The target is an ester cyclase from Cytophagales.

Target sequence: MEGATVDISPVERNKQVMRRIVESNDARDFFAYVDSLSENFVGHHSMVPGGLHGNQSLSGFFHATEAIAFPDGYHTIHNLFGEGDYVTLNLSLHGTFTGPLPDGTQPNGRQIEFRYNILCRFEGEKLAELWWFGYDSHQLMLDLGMIN

Starting binder sequence: SELVKDFFDDAKKVVEKIKKKNPDVEVEVFKDEDGKFVVKDGDEVVELNTVMGLYEIFNILLKLYAKYKEFLADIKALVDLADETILELAEEAQ

Backbone model:
């Protein structure tokens, strides 16, 4: 009898972790993936001097920048590739700016599609490092009314 | 608003519940000398009467979950109330 569990490759496992993170954010399950991140996790975003740190910081960043501001928000994954310890995603945030931002910026009701890329580095089974890139932050700030 | 007081009261109850099983918890929930609702976690001090403060409380709640996982339901309820309160405060400011 063949009762053995079929093991997936580390690359496929890491891709599944990233898909689960995106799905958890869309479901507003802020706690679902804290344990999937390294305690020494580092995130690099051009608008966050010093970066994000710790296994709770990715969920915190999503909450601060997306979850409240775009209550109807969801993501589309356009591409998801993996090689070695890395996974890369090209994806879009879709939503309507109807909630406030932490800095007091009031919502303006505009619908957005914000396309961006992330590069994700794994150490074992844990997401250890993440880079946001390939996005037009000036256009986003114009759309949100943060600049003229 | 009424939701800020509700959040303060509920946060105090949840922290006390966690402290009952974990007396080393350093999170404090109190009114300061000016009557403001405050949460303190070490050097981090958060005022609950502002949109920014209610956004900032989220990080304290995630850290509490990471340390005290059996209290997920209590902490999740606090997150839901904090998010509702953010929306109400922002509406009142318009």
């Amino acid at each position: 009898m063949e009762g053995a569990t079929v093991d997936i490759s580390p690359v496929e496992r890491n891709k599944q972790v990233m898909r689960r993170i995106v799905e958890s954010n869309d479901a507003r399950d802020f706690f679902a993936y804290v344990d999937s991140l390294s305690e020494n996790f580092v995130g690099h975003h051009s608008m966050v001097p010093g970066g994000l740190h710790g296994n709770q910081s990715l969920s915190g960043f999503f909450h601060a920048t997306e979850a409240i501001a775009f209550p109807d928000g969801y993501h589309t994954i356009h591409n998801l590739f993996g090689e070695g310890d890395y996974v890369t995603l090209n994806l879009s945030l879709h939503g309507t700016f109807t909630g406030p931002l932490p800095d007091g910026t009031q919502p303006n009701g505009r619908q957005i599609e914000f396309r961006y890329n992330i590069l994700c580095r794994f150490e074992g089974e844990k997401l250890a490092e993440l880079w946001w890139f390939g996005y037009d932050s000036h256009q986003l700030m114009l759309d949100l009314g943060m600049i003229n | 608003s009424e939701l800020v007081k509700d959040f303060f009261d509920d946060a105090k109850k949840v922290v006390e519940k966690i402290k009952k099983k974990n007396p080393d918890v350093e999170v404090e929930v109190f009114k300061d000398e000016d009557g403001k609702f405050v949460v303190k976690d070490g050097d981090e001090v958060v005022e609950l009467n502002t949109v920014m403060g209610l956004y900032e409380i989220f990080n304290i709640l995630l850290k509490l979950y990471a340390k005290y996982k059996e209290f997920l339901a209590d902490i999740k309820a606090l997150v839901d109330l904090a998010d509702e309160t953010i929306l109400e405060l922002a509406e009142e400011a318009q």

All structures and effects described here are computed predictions, plausible but untested by measurement.

## Lys76 to tyrosine

How does the K76Y mutant compare with the starting binder in affinity? It is predicted to fall far short. Lys76, on the binder's third helix, lies against the target's Phe31. With tyrosine there, the model finds no reliable bound arrangement. A flexible lysine may fit where a rigid ring cannot, though no new contacts are available to confirm this.

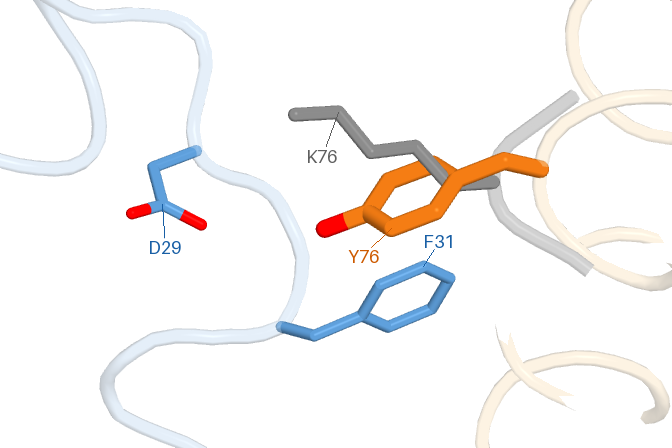
The K76Y change beside the target's Asp29 and Phe31, with the old side chain gray, the new one orange and target residues blue. These views use one predicted model apiece and draw its polar contacts as dashes; only those that persist from model to model count as bonds in the text.

## Val51 to isoleucine

If we swap in V51I, does the binder hold the target any differently? Yes, it is predicted to hold on better. Val51, on the binder's second helix, only grazes the target's Leu101, whereas isoleucine rests against Pro100. The extra carbon probably helps it reach this nonpolar target loop. This mutant becomes the running best.

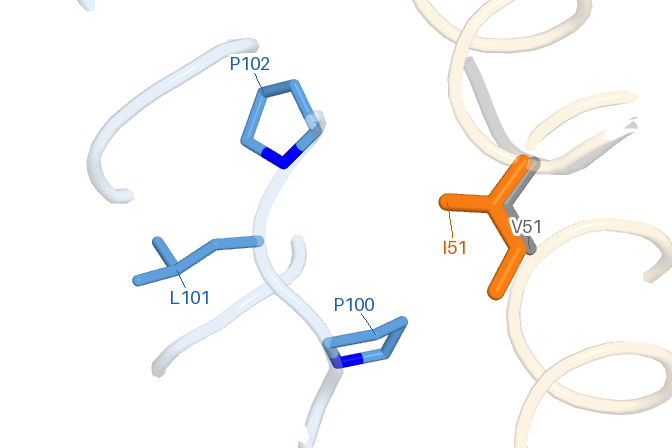
The V51I change with the target's Pro100, Leu101 and Pro102.

## Met52 to leucine

Should we prioritize M52L when choosing binders to make? There is no particular reason to, since predicted binding is about the same. The binder's Met52 brushes the target's Pro102 and Asp103. Leucine settles more firmly against Pro102 alone, apparently an even trade, and we keep methionine.

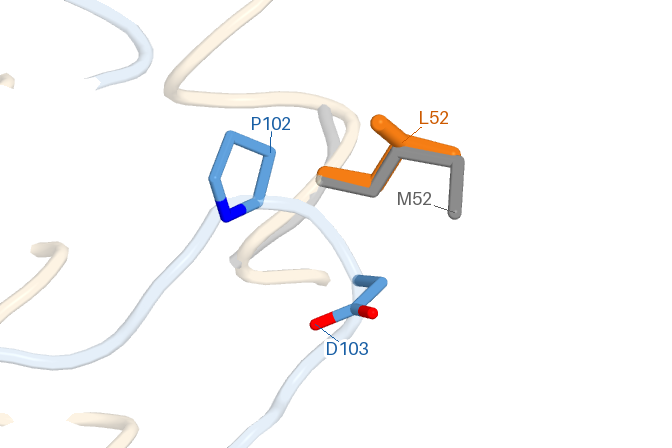
The M52L change with the target's Pro102 and Asp103.

## Glu88 to aspartate

Is E88D likely to hurt the interaction? No, it is expected to stay much the same. At this position on the binder's third helix, neither acid makes lasting contact with the target, so shortening the side chain probably matters little. Glu88 stays.

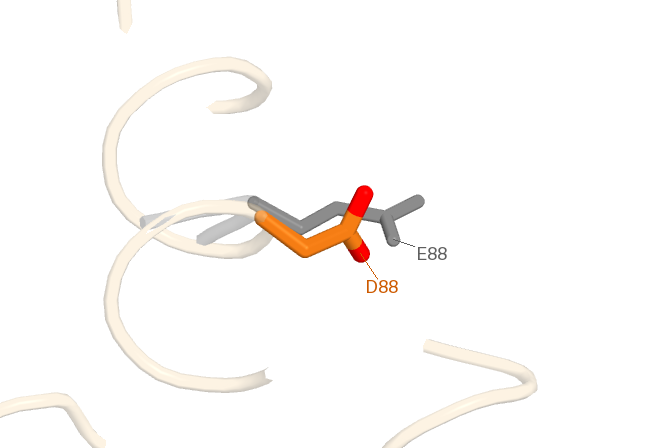
The E88D change, with no target residue near enough to draw.

## Phe58 to leucine

Where does F58L stand against the running best? Its predicted affinity is far lower. Phe58, on the binder's second helix, spans the target's Phe30, Gly60 and His63, while leucine reaches only His63. Glycine has no side chain, and a broad ring can cover the space this leaves. Being nonpolar seems insufficient here, so we keep phenylalanine.

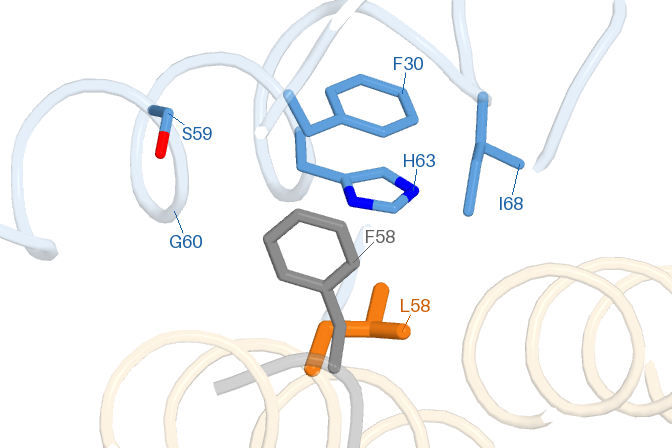
The F58L change with target residues including Phe30, Gly60 and His63.

## Asp83 to isoleucine

Does D83I alter the binder's grip? Yes, the modelled grip weakens. Asp83, on the binder's third helix, hydrogen-bonds to the target's His63 and touches both it and Ile68. Isoleucine retains only Ile68.

Other binder residues shift too. Phe58 trades the target's Phe30 for Ala64 and Ile68, and Asn59 gains a hydrogen bond to the target's Gln56, but Ile51 leaves Pro100 and Tyr55 leaves His63. The aspartate's hydrogen bond may help align the interface, and we retain it.

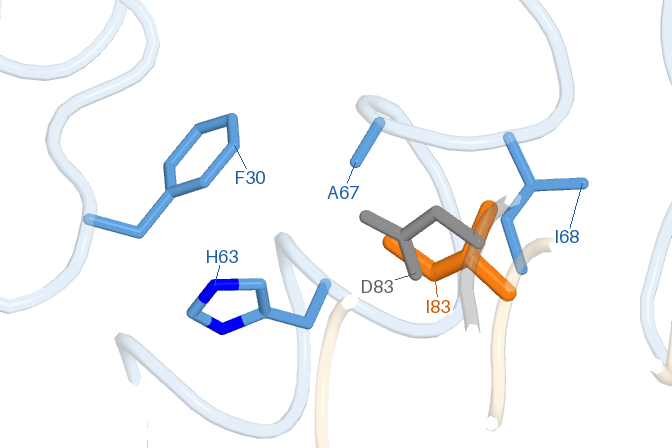
The D83I change with the target's Phe30, His63, Ala67 and Ile68.

## Gln94 to serine

Does Q94S deserve priority? Not especially, as computed binding hardly moves. In the running best, Gln94 at the binder's tip only skims the target's Gln106, and serine makes no persistent contact. So marginal an interaction probably costs little to lose. The change is not carried forward.

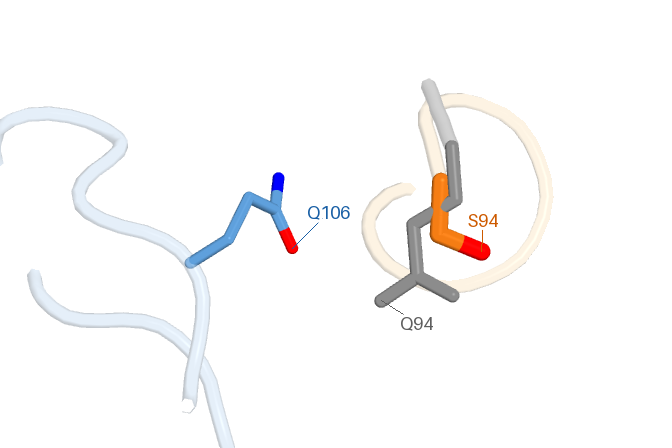
The Q94S change with the target's Gln106.

## Ile75 to alanine

Should we expect I75A to harm the interaction? Yes, the predicted harm is large. Both side chains touch the target's Phe31 from the binder's third helix, but alanine offers much less nonpolar surface.

Farther away, the binder's Ile51 loses the target's Pro100, and Tyr55 loses both Leu101 and its hydrogen bond to the Pro100 backbone, although Gln94 gains contact with Gln106. Perhaps isoleucine's bulk sets how the whole binder sits. We keep Ile75.

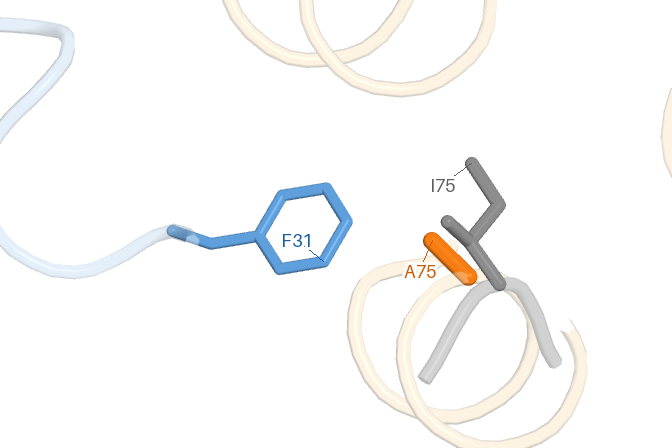
The I75A change with the target's Phe31.

## Tyr55 to serine

How does Y55S measure up to the running best? It is predicted to bind far more weakly. Tyr55, on the binder's second helix, nestles among the target's His63, Ala64, Ile68, Leu101 and Pro102 and hydrogen-bonds to the Pro100 backbone. With serine, no convincing complex emerges. Serine keeps a hydroxyl, but presumably can neither fill the space nor reach that backbone. Tyrosine stays.

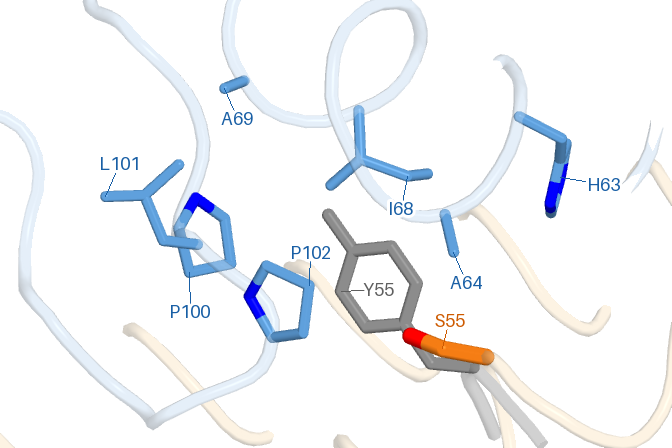
The Y55S change with target residues including His63, Ala64, Ile68, Pro100, Leu101 and Pro102.

## Leu62 to glutamine

With L62Q in place, does the binder hold on differently? Yes, its predicted hold is much poorer. Leu62, on the binder's second helix, meets the target's Phe31, Gln56 and Ser59. The glutamine mutant cannot be placed on the target with any certainty. A polar amide is probably costly to bury beside Phe31, and we set this change aside.

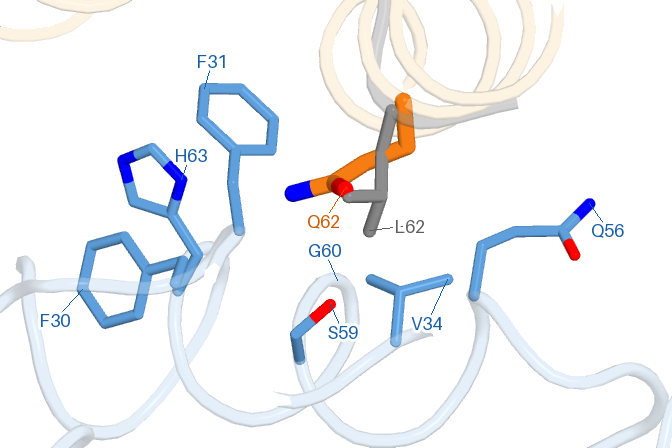
The L62Q change with target residues including Phe31, Gln56 and Ser59.

## Tyrosine at 76 alongside Ile51

Should we prioritize K76Y in a binder that carries Ile51? No, predicted binding falls steeply. The binder's Lys76 still leans on the target's Phe31, and tyrosine again leaves the bound arrangement unresolved. The same result in both backgrounds suggests that this position tolerates the ring poorly. Lysine remains.

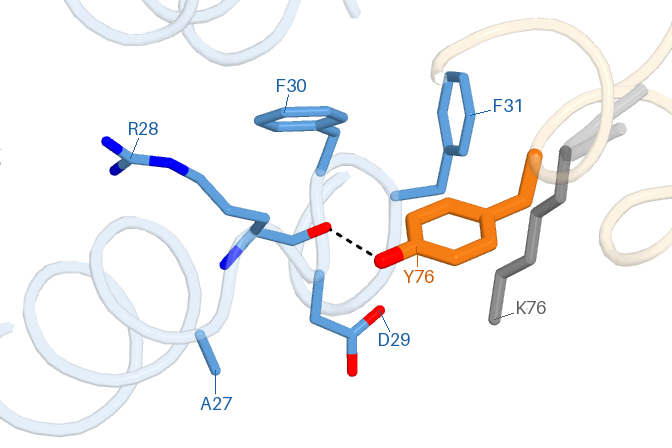
The K76Y change with the target's Ala27, Arg28, Asp29, Phe30 and Phe31.

## Ala90 to aspartate

Is A90D likely to damage the interaction? No, the model predicts little difference. Ala90, late in the binder's third helix, touches the target's Pro100 and hydrogen-bonds to Gln106 through its own backbone. Aspartate also touches Pro100 and bonds to Gln106. The site may be open enough to water to accept a charge, but without a gain we keep alanine.

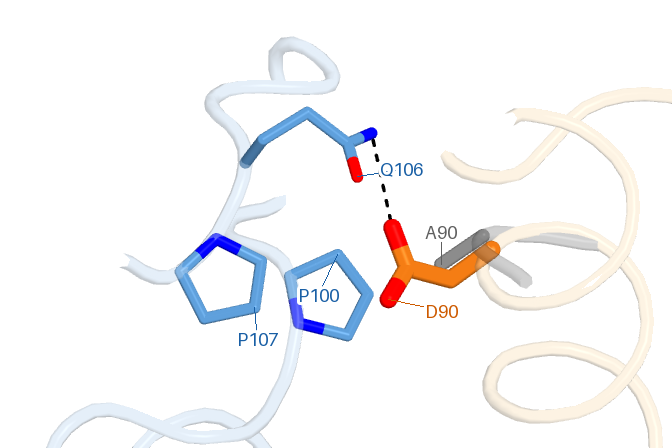
The A90D change with the target's Pro100, Gln106 and Pro107.

## Phe58 to glutamate

How does F58E compare with the running best? Its computed affinity falls well short, by a large margin. Glutamate touches and hydrogen-bonds to the target's His63 but gives up the ring's contacts with Phe30 and Gly60. The binder's Tyr55 also loses the target's His63 and Leu101, and Leu62 loses Ser59. As with leucine, lost coverage is the likely problem, and one hydrogen bond does not appear to repay it. Phe58 stays.

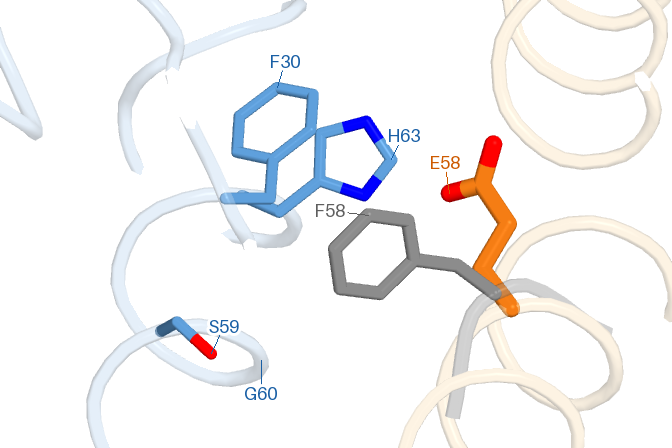
The F58E change with the target's Phe30, Ser59, Gly60 and His63.

## Tyr65 to leucine

If we substitute Y65L, does the hold change? Yes, it is predicted to loosen. Leucine, like tyrosine, reaches the target's Phe31 from the binder's second helix. However, the binder's Leu62 loses the target's Ser59, and Ile75 loses Phe31. The larger ring may help organize its neighbours around Phe31, so we keep Tyr65.

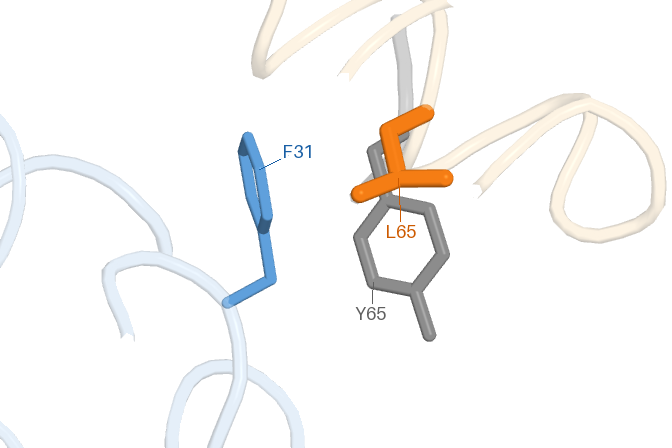
The Y65L change with the target's Phe31.

## Leu62 to methionine

Should L62M be a priority? Yes, predicted binding rises. Methionine keeps leucine's contacts with the target's Phe31 and Gln56 but drops Ser59, which the binder's Phe58 now picks up. The binder's Val79 loses Phe31.

These exchanges alone do not explain the gain. Methionine is flexible like glutamine yet nonpolar like leucine, so it may adapt to the site without burying an amide. This mutant, which also carries V51I, becomes the running best.

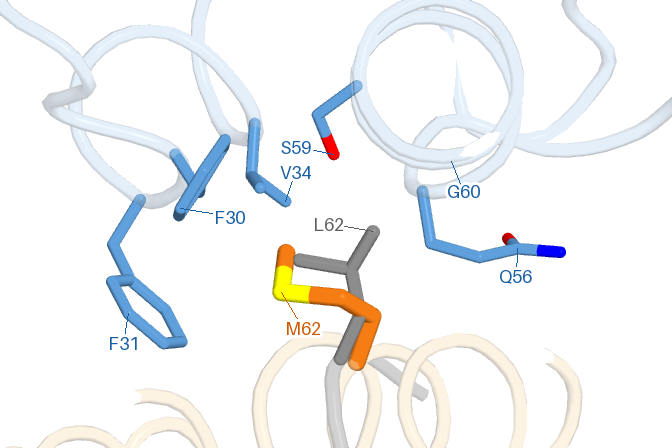
The L62M change with target residues including Phe31, Gln56 and Ser59.

## Phe58 to threonine

Is F58T likely to hurt? Yes, it is expected to weaken binding greatly. The binder's Phe58 now covers the target's Phe30, Ser59, Gly60 and His63, while threonine only touches and hydrogen-bonds to His63. The binder's Met62 spreads onto Gly60 and His63 and Met52 gains Pro102, but Tyr55 loses Leu101. The neighbours seem unable to replace the ring, and we reject the change.

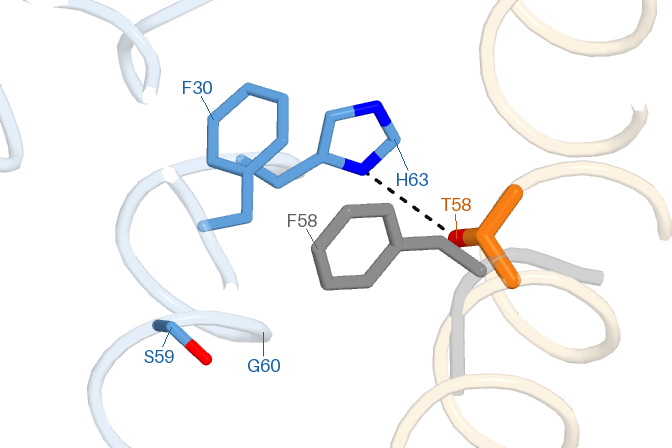
The F58T change with the target's Phe30, Ser59, Gly60 and His63.

## What the target wants

The best design overall carries V51I and L62M. It is predicted to bind far better than the starting binder, and its interface is modelled with confidence.

Final binder sequence: SELVKDFFDDAKKVVEKIKKKNPDVEVEVFKDEDGKFVVKDGDEVVELNTIMGLYEIFNILMKLYAKYKEFLADIKALVDLADETILELAEEAQ

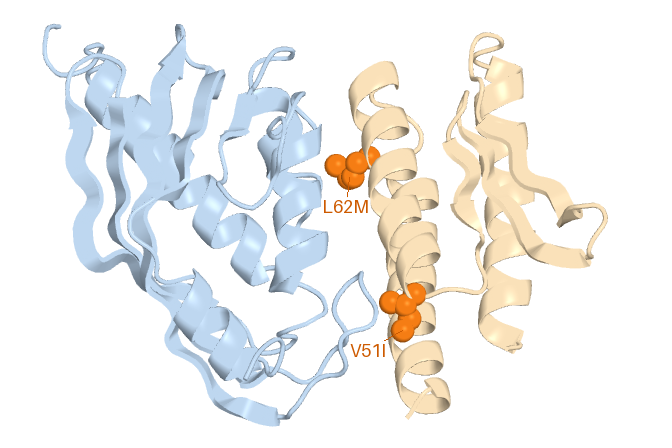
The final complex, with the target pale blue, the binder pale orange and the changed side chains as orange spheres.

The predictions favor aromatic rings at binder positions 55 and 58. Tyr55 bridges the target's His63 region and its Pro100 loop, while Phe58 covers Phe30, Ser59, Gly60 and His63. Beside that loop, position 51 does better with isoleucine than valine, and in the final model Ile51 rests on the target's Pro102.

Around the target's Phe31, they favor substantial nonpolar surface from the binder: flexible methionine at 62, tyrosine at 65 and isoleucine at 75, with lysine preferred to tyrosine at 76. The binder's Leu72 also touches Phe31, and its Lys69 forms a salt bridge with the target's Asp35, though neither was varied. At binder position 83, they favor aspartate, which can hydrogen-bond to the target's His63.

The predictions argue against shrinking the binder's side chains at 55, 58, 65 or 75, putting a polar amide at 62, or replacing Asp83 with isoleucine. Binder positions 52, 88, 90 and 94 tolerate the changes tried, with no clear predicted gain.